Side-chain swaps in a nanobody directed at a yeast ferroxidase

The target was a ferroxidase from the yeast family Saccharomycetaceae, or possibly one domain of it. Its site comprised a stretch of beta strands, the adjoining loops and nearby helical arginines. The binder was a nanobody, numbered sequentially along its chain.

Target sequence: MRAPPELAQLTPQAYHKQADEFLNDLLDRLEALGDERPDIIADSEYSQGVLTLSVPALGTYVINKQPPNKQIWLSSPVSGPNRYDLIDGEWVSLRDGSRLMAVLSRELGRALDNPDYAL

Starting nanobody: QVQLQESGGGLVQAGGSLRLSCAASGSTSSINWMGWYRQAPGKEREQVAGINNIGYTYYADSVKGRFTISRDNDTVYLQMNSLKPEDTAVYYCAAFDLSLFLAGDDFAYWGQGTQVTVSS

In silico complex, binder last:
């Protein structure tokens, strides 16, 4: 998948705003899941642009901002690493077209034994 | 630096088996995931299977039940059973380095690829 033209127009300020909003919202959702299922989510933290998520059954996720590329990078213990660009308000992988939130939802759904799980 | 060496590819008839190996050498202490991708002519490279540093395994739906990934130290194996013509591809070993990932560097190492051809 090739990068759409709007990626060249994203300002650093807009990038940081959009990325931080996404990661803080994600943290809130992961903390809520961890409160309900501490057996699935052992820990989640977002600090200095790096979100870490400990899922004992799967391993540790690292999701971090990459400002020079205006991307969010994922290190998934399930699917490995991927890179996401902001496209039409969503973080999308140009490698495979996947949406970051959908990948996380599907992988956590495996630990929850719920294939329809959505963060 | 990490270097990956694949072996085990070849020509096999449908229904047959092959076992791929990937040996990682060099500065491997930060490798947190290893796995296999494949690329068929005219298609994009796709993930086939992976294994992380605590032993969790992942398989693409198209190979579940037929392929088994395993790991012995810095060597990863892919046992491919019940092979089909659609499994024909170049198979690439990949290793992902968490320290490089956190530093914002190019965090993936790739092998040169090994051809798997499944004839009907």

All structures and outcomes here came from computation, and no affinity was measured. Each variant was made from, and compared with, the best design so far, called the parent. Swaps always refer to the nanobody.

One variant combined Y56Q in CDR2 with L98R in CDR3. Tyr56 had rested against target Leu58 and Val78 and hydrogen-bonded to Arg110, while Leu98 grazed target Val62 and Ser75. The variant's predicted hold on the target was weaker. It could not be placed reliably, and although both swaps made the surface more polar, neither could be blamed alone.

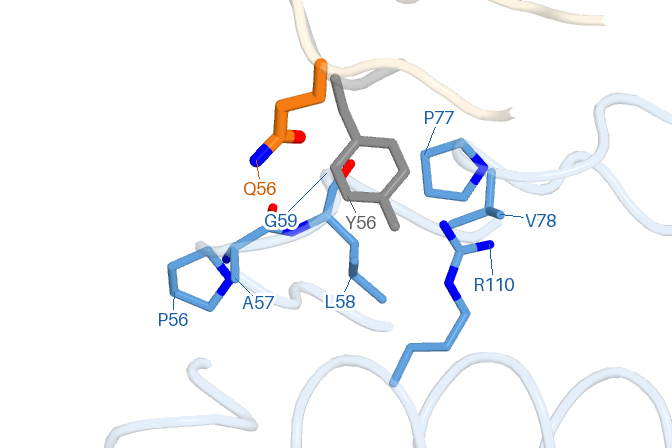
Y56Q, laid onto the parent's pose, near target Leu58, Val78 and Arg110, with the old side chain gray, the new one orange and target residues blue. These views use one predicted model apiece and draw its polar contacts as dashes; the text follows the consensus of the predictions, so the two can differ.

Y58R replaced a CDR2 tyrosine that lay against target Val78. Relative to the parent, it seemed to disfavor complex formation in the model. No dependable pose emerged; a positive charge may have suited neither the valine nor the target's nearby arginines.

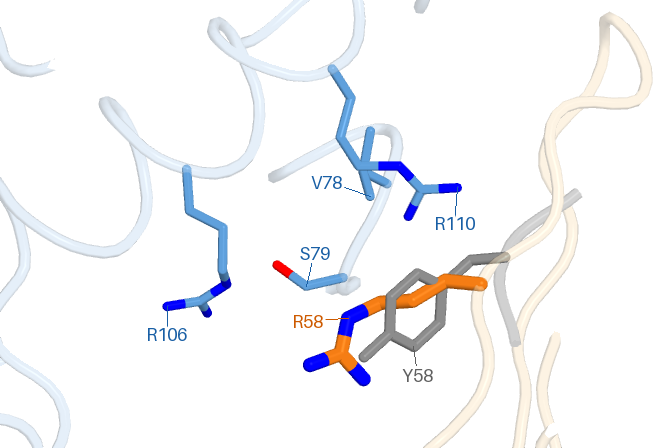
Y58R beside target Val78, Ser79, Arg106 and Arg110.

Y56W enlarged the ring that met target Leu58, Val78 and Arg110. This variant was predicted to be a weaker binder than its parent. Its placement was uncertain, perhaps because the indole was too bulky.

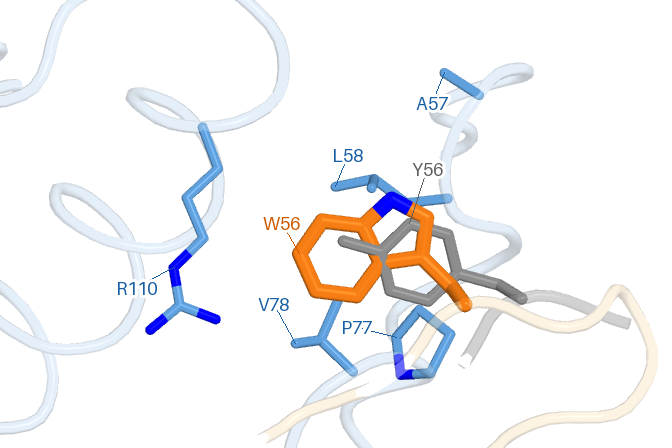
Y56W near target Leu58, Val78 and Arg110.

Y56I exchanged the same tyrosine for a branched aliphatic residue. Modelled engagement of the target intensified greatly, and this variant became the parent. Ile56 kept the contacts with target Leu58 and Val78. The side-chain hydrogen bond to Arg110 disappeared, but the backbone of binder Thr57 now bonded to that arginine, while binder Gln47 lost its packing against target Ser79. A compact hydrophobe probably let the loop sit more snugly.

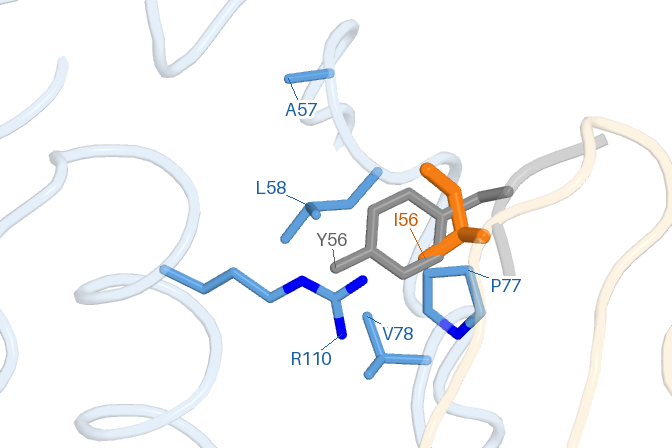
Y56I among target Leu58, Pro77, Val78 and Arg110.

L102Q altered a CDR3 leucine that only brushed target Val62. The computed verdict was an improved binder, and the swap was carried forward. Gln102 settled against Val62 and hydrogen-bonded to target Ser75, while binder Phe101 shifted from target Val62, Asn64 and Ser75 toward Pro81 and Arg83. An amide apparently suited this partly polar strand surface.

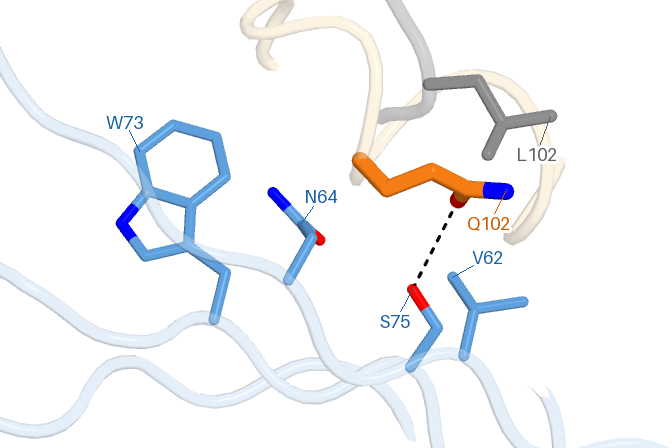
L102Q near target Val62, Asn64, Trp73 and Ser75.

Y58F removed the hydroxyl from a ring that now covered target Val78 and Ser79. The predicted hold was essentially unchanged, and the parent was kept. Phe58 made the same contacts, suggesting that the ring mattered more than its hydroxyl.

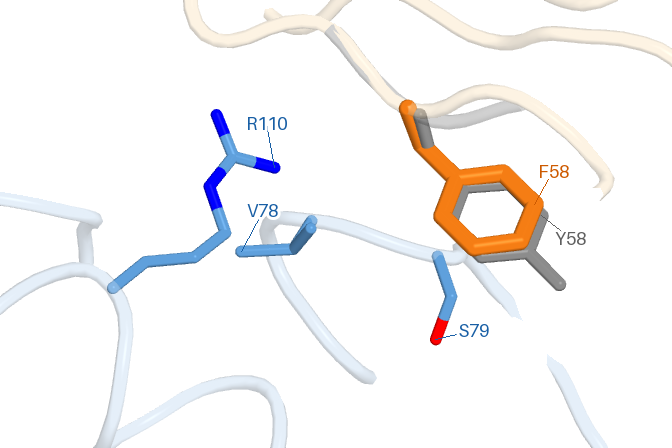
Y58F beside target Val78 and Ser79.

N52D changed a CDR2 asparagine that hydrogen-bonded to the backbone of target Leu58 and Pro77. The swap was predicted to disfavor the complex strongly. No trustworthy pose was found. An asparagine amide can donate hydrogen bonds to backbone carbonyls, whereas a charged aspartate cannot, which probably explained the loss.

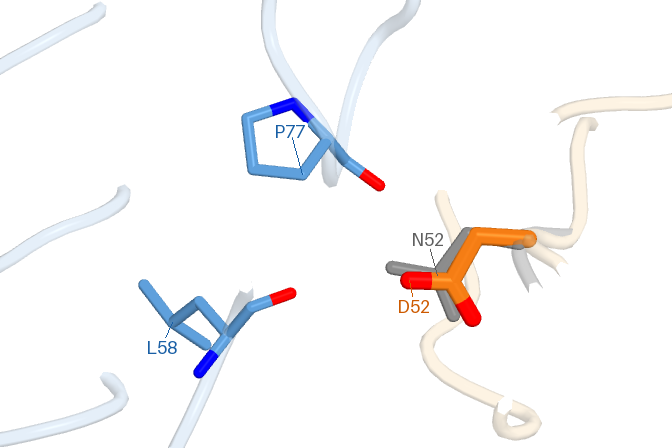
N52D, laid onto the parent's pose, at target Leu58 and Pro77.

L98P replaced a leucine that by now leaned on target Ser75 and Pro81. The variant was a much weaker binder by prediction. Pro98 made no lasting contact, binder Ile56 lost target Val78, and binder Phe101 lost target Pro81 and Arg83. Proline's constrained backbone may have distorted CDR3.

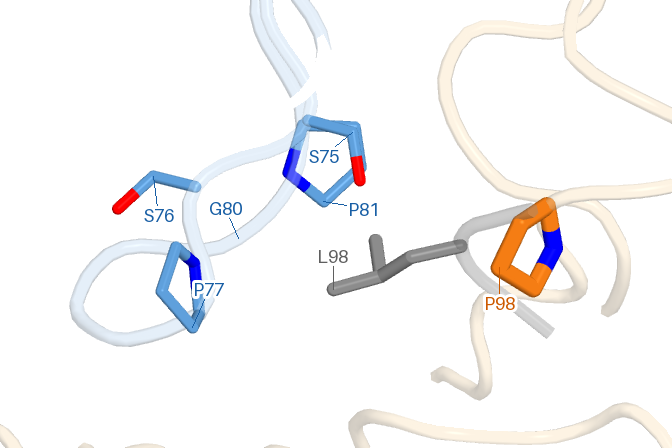
L98P near target Ser75, Gly80 and Pro81.

N52I put a hydrophobe in place of the amide bonded to the backbone of target Leu58 and Pro77. Computed engagement waned sharply. The pose was again unresolved, and since isoleucine is uncharged, the missing hydrogen bonds seemed the cause common to both swaps here.

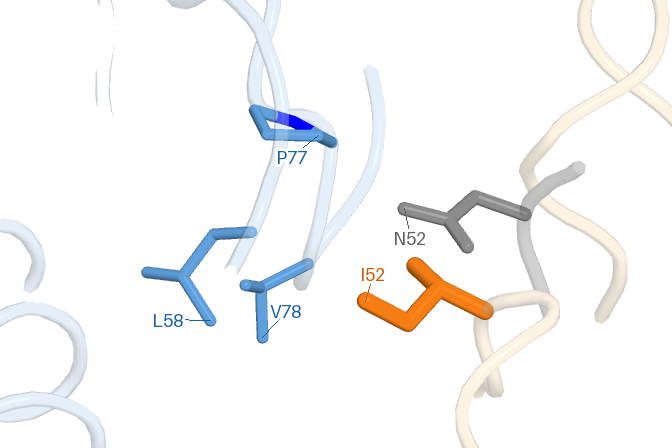
N52I near target Leu58, Pro77 and Val78.

F96V and Q102V were made together in CDR3, where Phe96 touched target Pro81 and Gln102 met target Val62 and Ser75. The result was predicted to be an impaired binder. Val96 still reached Pro81, but Val102 had no persistent partner; binder Phe101 slid back toward Val62 and Ser75, and binder Ile56 left target Val78. Losing the glutamine was a plausible cause, though it was not tested alone.

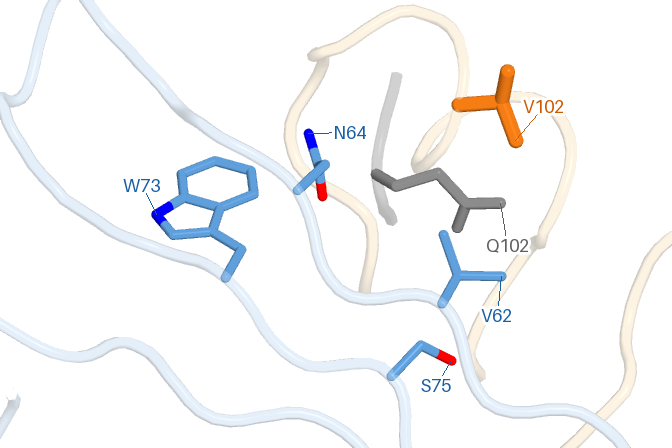
Q102V near target Val62, Asn64 and Ser75.

I56R introduced a charge where isoleucine had nestled against target Leu58 and Val78. The modelled hold was far weaker. No position could be assigned with confidence; a long cation probably fitted poorly on a hydrophobic patch bordered by target Arg110.

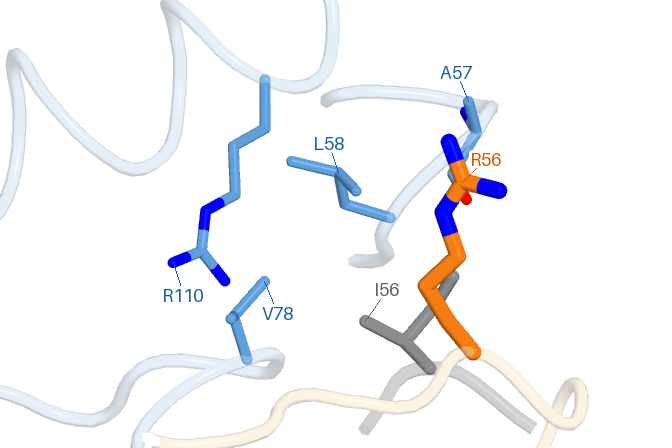
I56R near target Leu58, Val78 and Arg110.

Y58Q was paired with L98I. Tyr58 had covered target Val78 and Ser79, and Leu98 had contacted target Ser75 and Pro81. Together they appeared to disfavor the predicted complex heavily. Gln58 kept the tyrosine's partners, but Ile98 moved to target Val62, binder Phe101 reverted to its earlier contacts, and binder Ile56 lost Val78. Either the missing ring or the altered branching could have unsettled the fit.

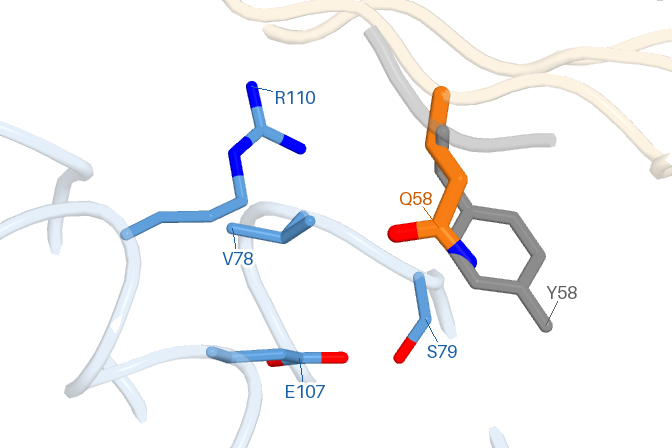
Y58Q near target Val78, Ser79 and Arg110.

I54W and T57D both lay in CDR2. Ile54 had skimmed target Pro56, Ala57 and Leu58, and Thr57 bonded through its backbone to target Arg110. This variant was computed to bind more weakly than the parent. Asp57 kept that bond and added a salt bridge to Arg110, while Trp54 found no stable contact. The contacts did not explain the decline, but a new salt bridge evidently guaranteed no gain.

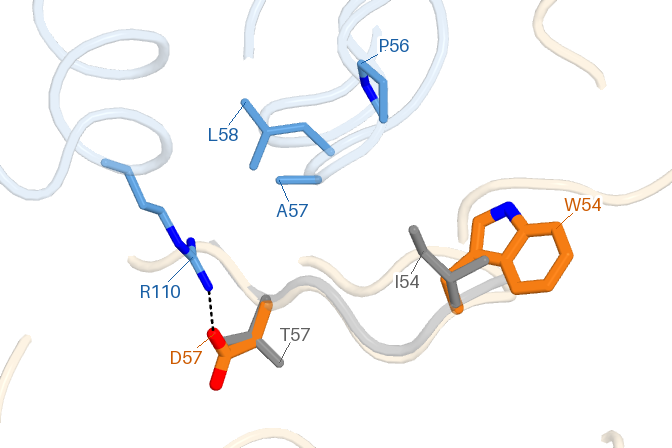
T57D and I54W near target Pro56, Ala57, Leu58 and Arg110.

I56M substituted an unbranched chain for the isoleucine against target Leu58 and Val78. Predicted engagement waned. Met56 touched the same residues, so the contacts offered no explanation; methionine's greater flexibility may have made it a looser fit.

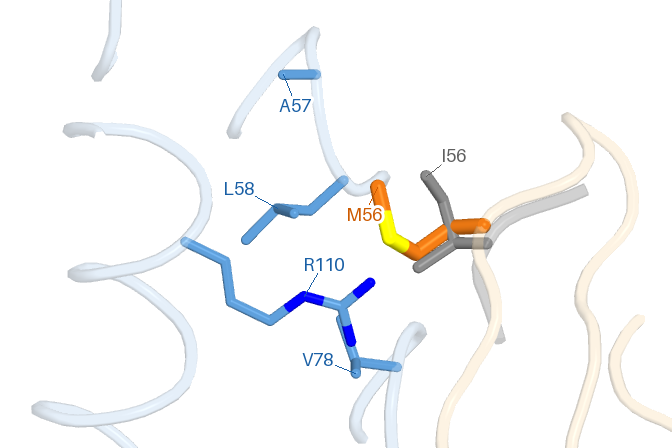
I56M beside target Leu58 and Val78.

W33Y in CDR1 came with A103Y in CDR3. Trp33 had hydrogen-bonded to the backbone of target Val78 and lain along Ser79, Gly80 and Pro81, whereas Ala103 had no regular partner. The prediction was an improved binder, which became the parent. Tyr33 spanned target Pro77 through Gly80 and bonded to the backbone of Val78 and Gly80. Binder Phe101 gained target Ser75 and Asn82, and binder Phe107 gained Pro81. Tyr33 plausibly matched the loop better, but Tyr103, though without steady contact, might have helped indirectly.

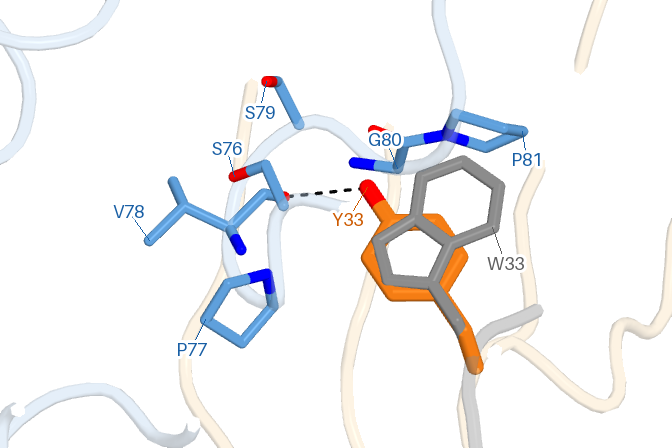
W33Y along target Pro77, Val78, Ser79, Gly80 and Pro81.

N52D was tried on this new parent, where Asn52 still bonded to the backbone of target Leu58 and Pro77. The predicted hold was much weaker. Asp52 made only glancing contact with those residues, again pointing to a need for a hydrogen-bond donor.

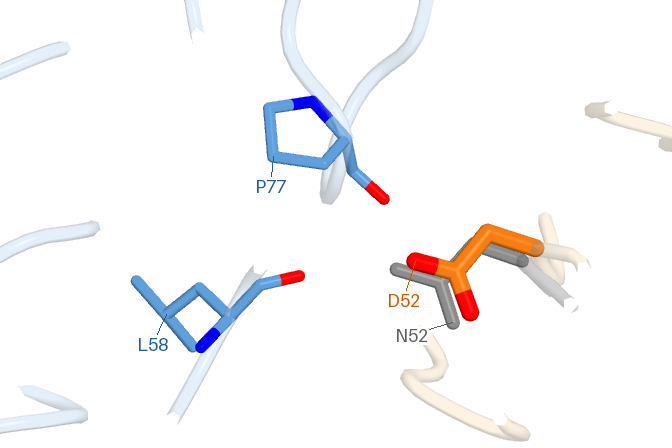
N52D near target Leu58 and Pro77.

F96I replaced the ring resting on target Pro81. It seemed to leave modelled complex formation unaffected, and the parent stayed. Ile96 kept that contact and binder Leu98 picked up target Gly80, suggesting that an aliphatic group could serve here too.

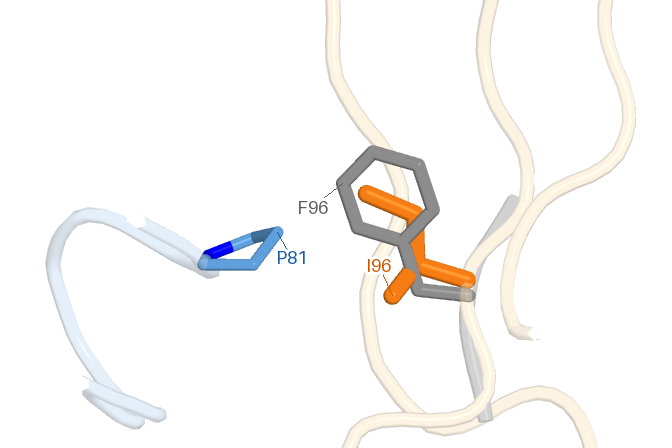
F96I beside target Pro81.

The best design overall carried W33Y, Y56I, L102Q and A103Y. It was predicted to bind far better than the starting nanobody, with a confidently modelled interface.

Final nanobody: QVQLQESGGGLVQAGGSLRLSCAASGSTSSINYMGWYRQAPGKEREQVAGINNIGITYYADSVKGRFTISRDNDTVYLQMNSLKPEDTAVYYCAAFDLSLFQYGDDFAYWGQGTQVTVSS

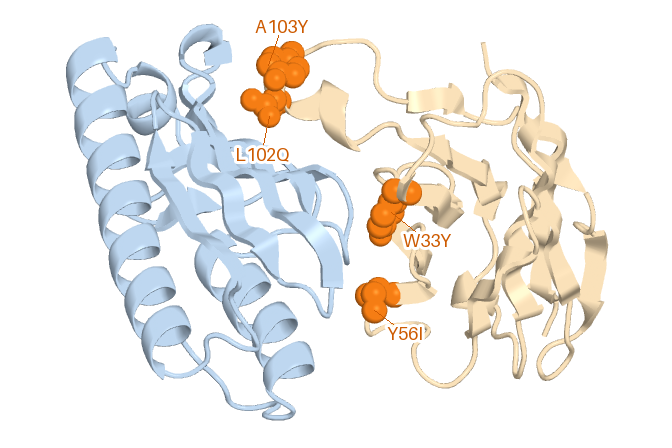
The final complex, with the target pale blue, the binder pale orange and side chains that differ from the start as orange spheres.

The predictions favored a binder that gripped the target's Pro77 to Gly80 loop and neighboring Leu58 with both backbone-directed hydrogen bonds and close nonpolar packing. In CDR2, this meant asparagine at position 52, compact, branched isoleucine at 56, and an aromatic ring at 58. Tyrosine at 33 lined the loop, although it was tested only alongside Tyr103. Binder Gln47 bonded to the backbone of target Ser79, and binder Thr57 and Asp61 met target Arg110 and Arg106, respectively.

In CDR3, the predictions favored hydrophobic cover for target Pro81, supplied by Phe or Ile at 96, Leu98, Phe107 and Phe101, which also reached target Trp73 and Arg83. They preferred glutamine to leucine at 102, where it finally lay against target Val62 and made a backbone hydrogen bond with target Asn64. They weighed against aspartate or isoleucine at 52, bulky or flexible side chains at 56, arginine at 56 or 58, and proline at 98.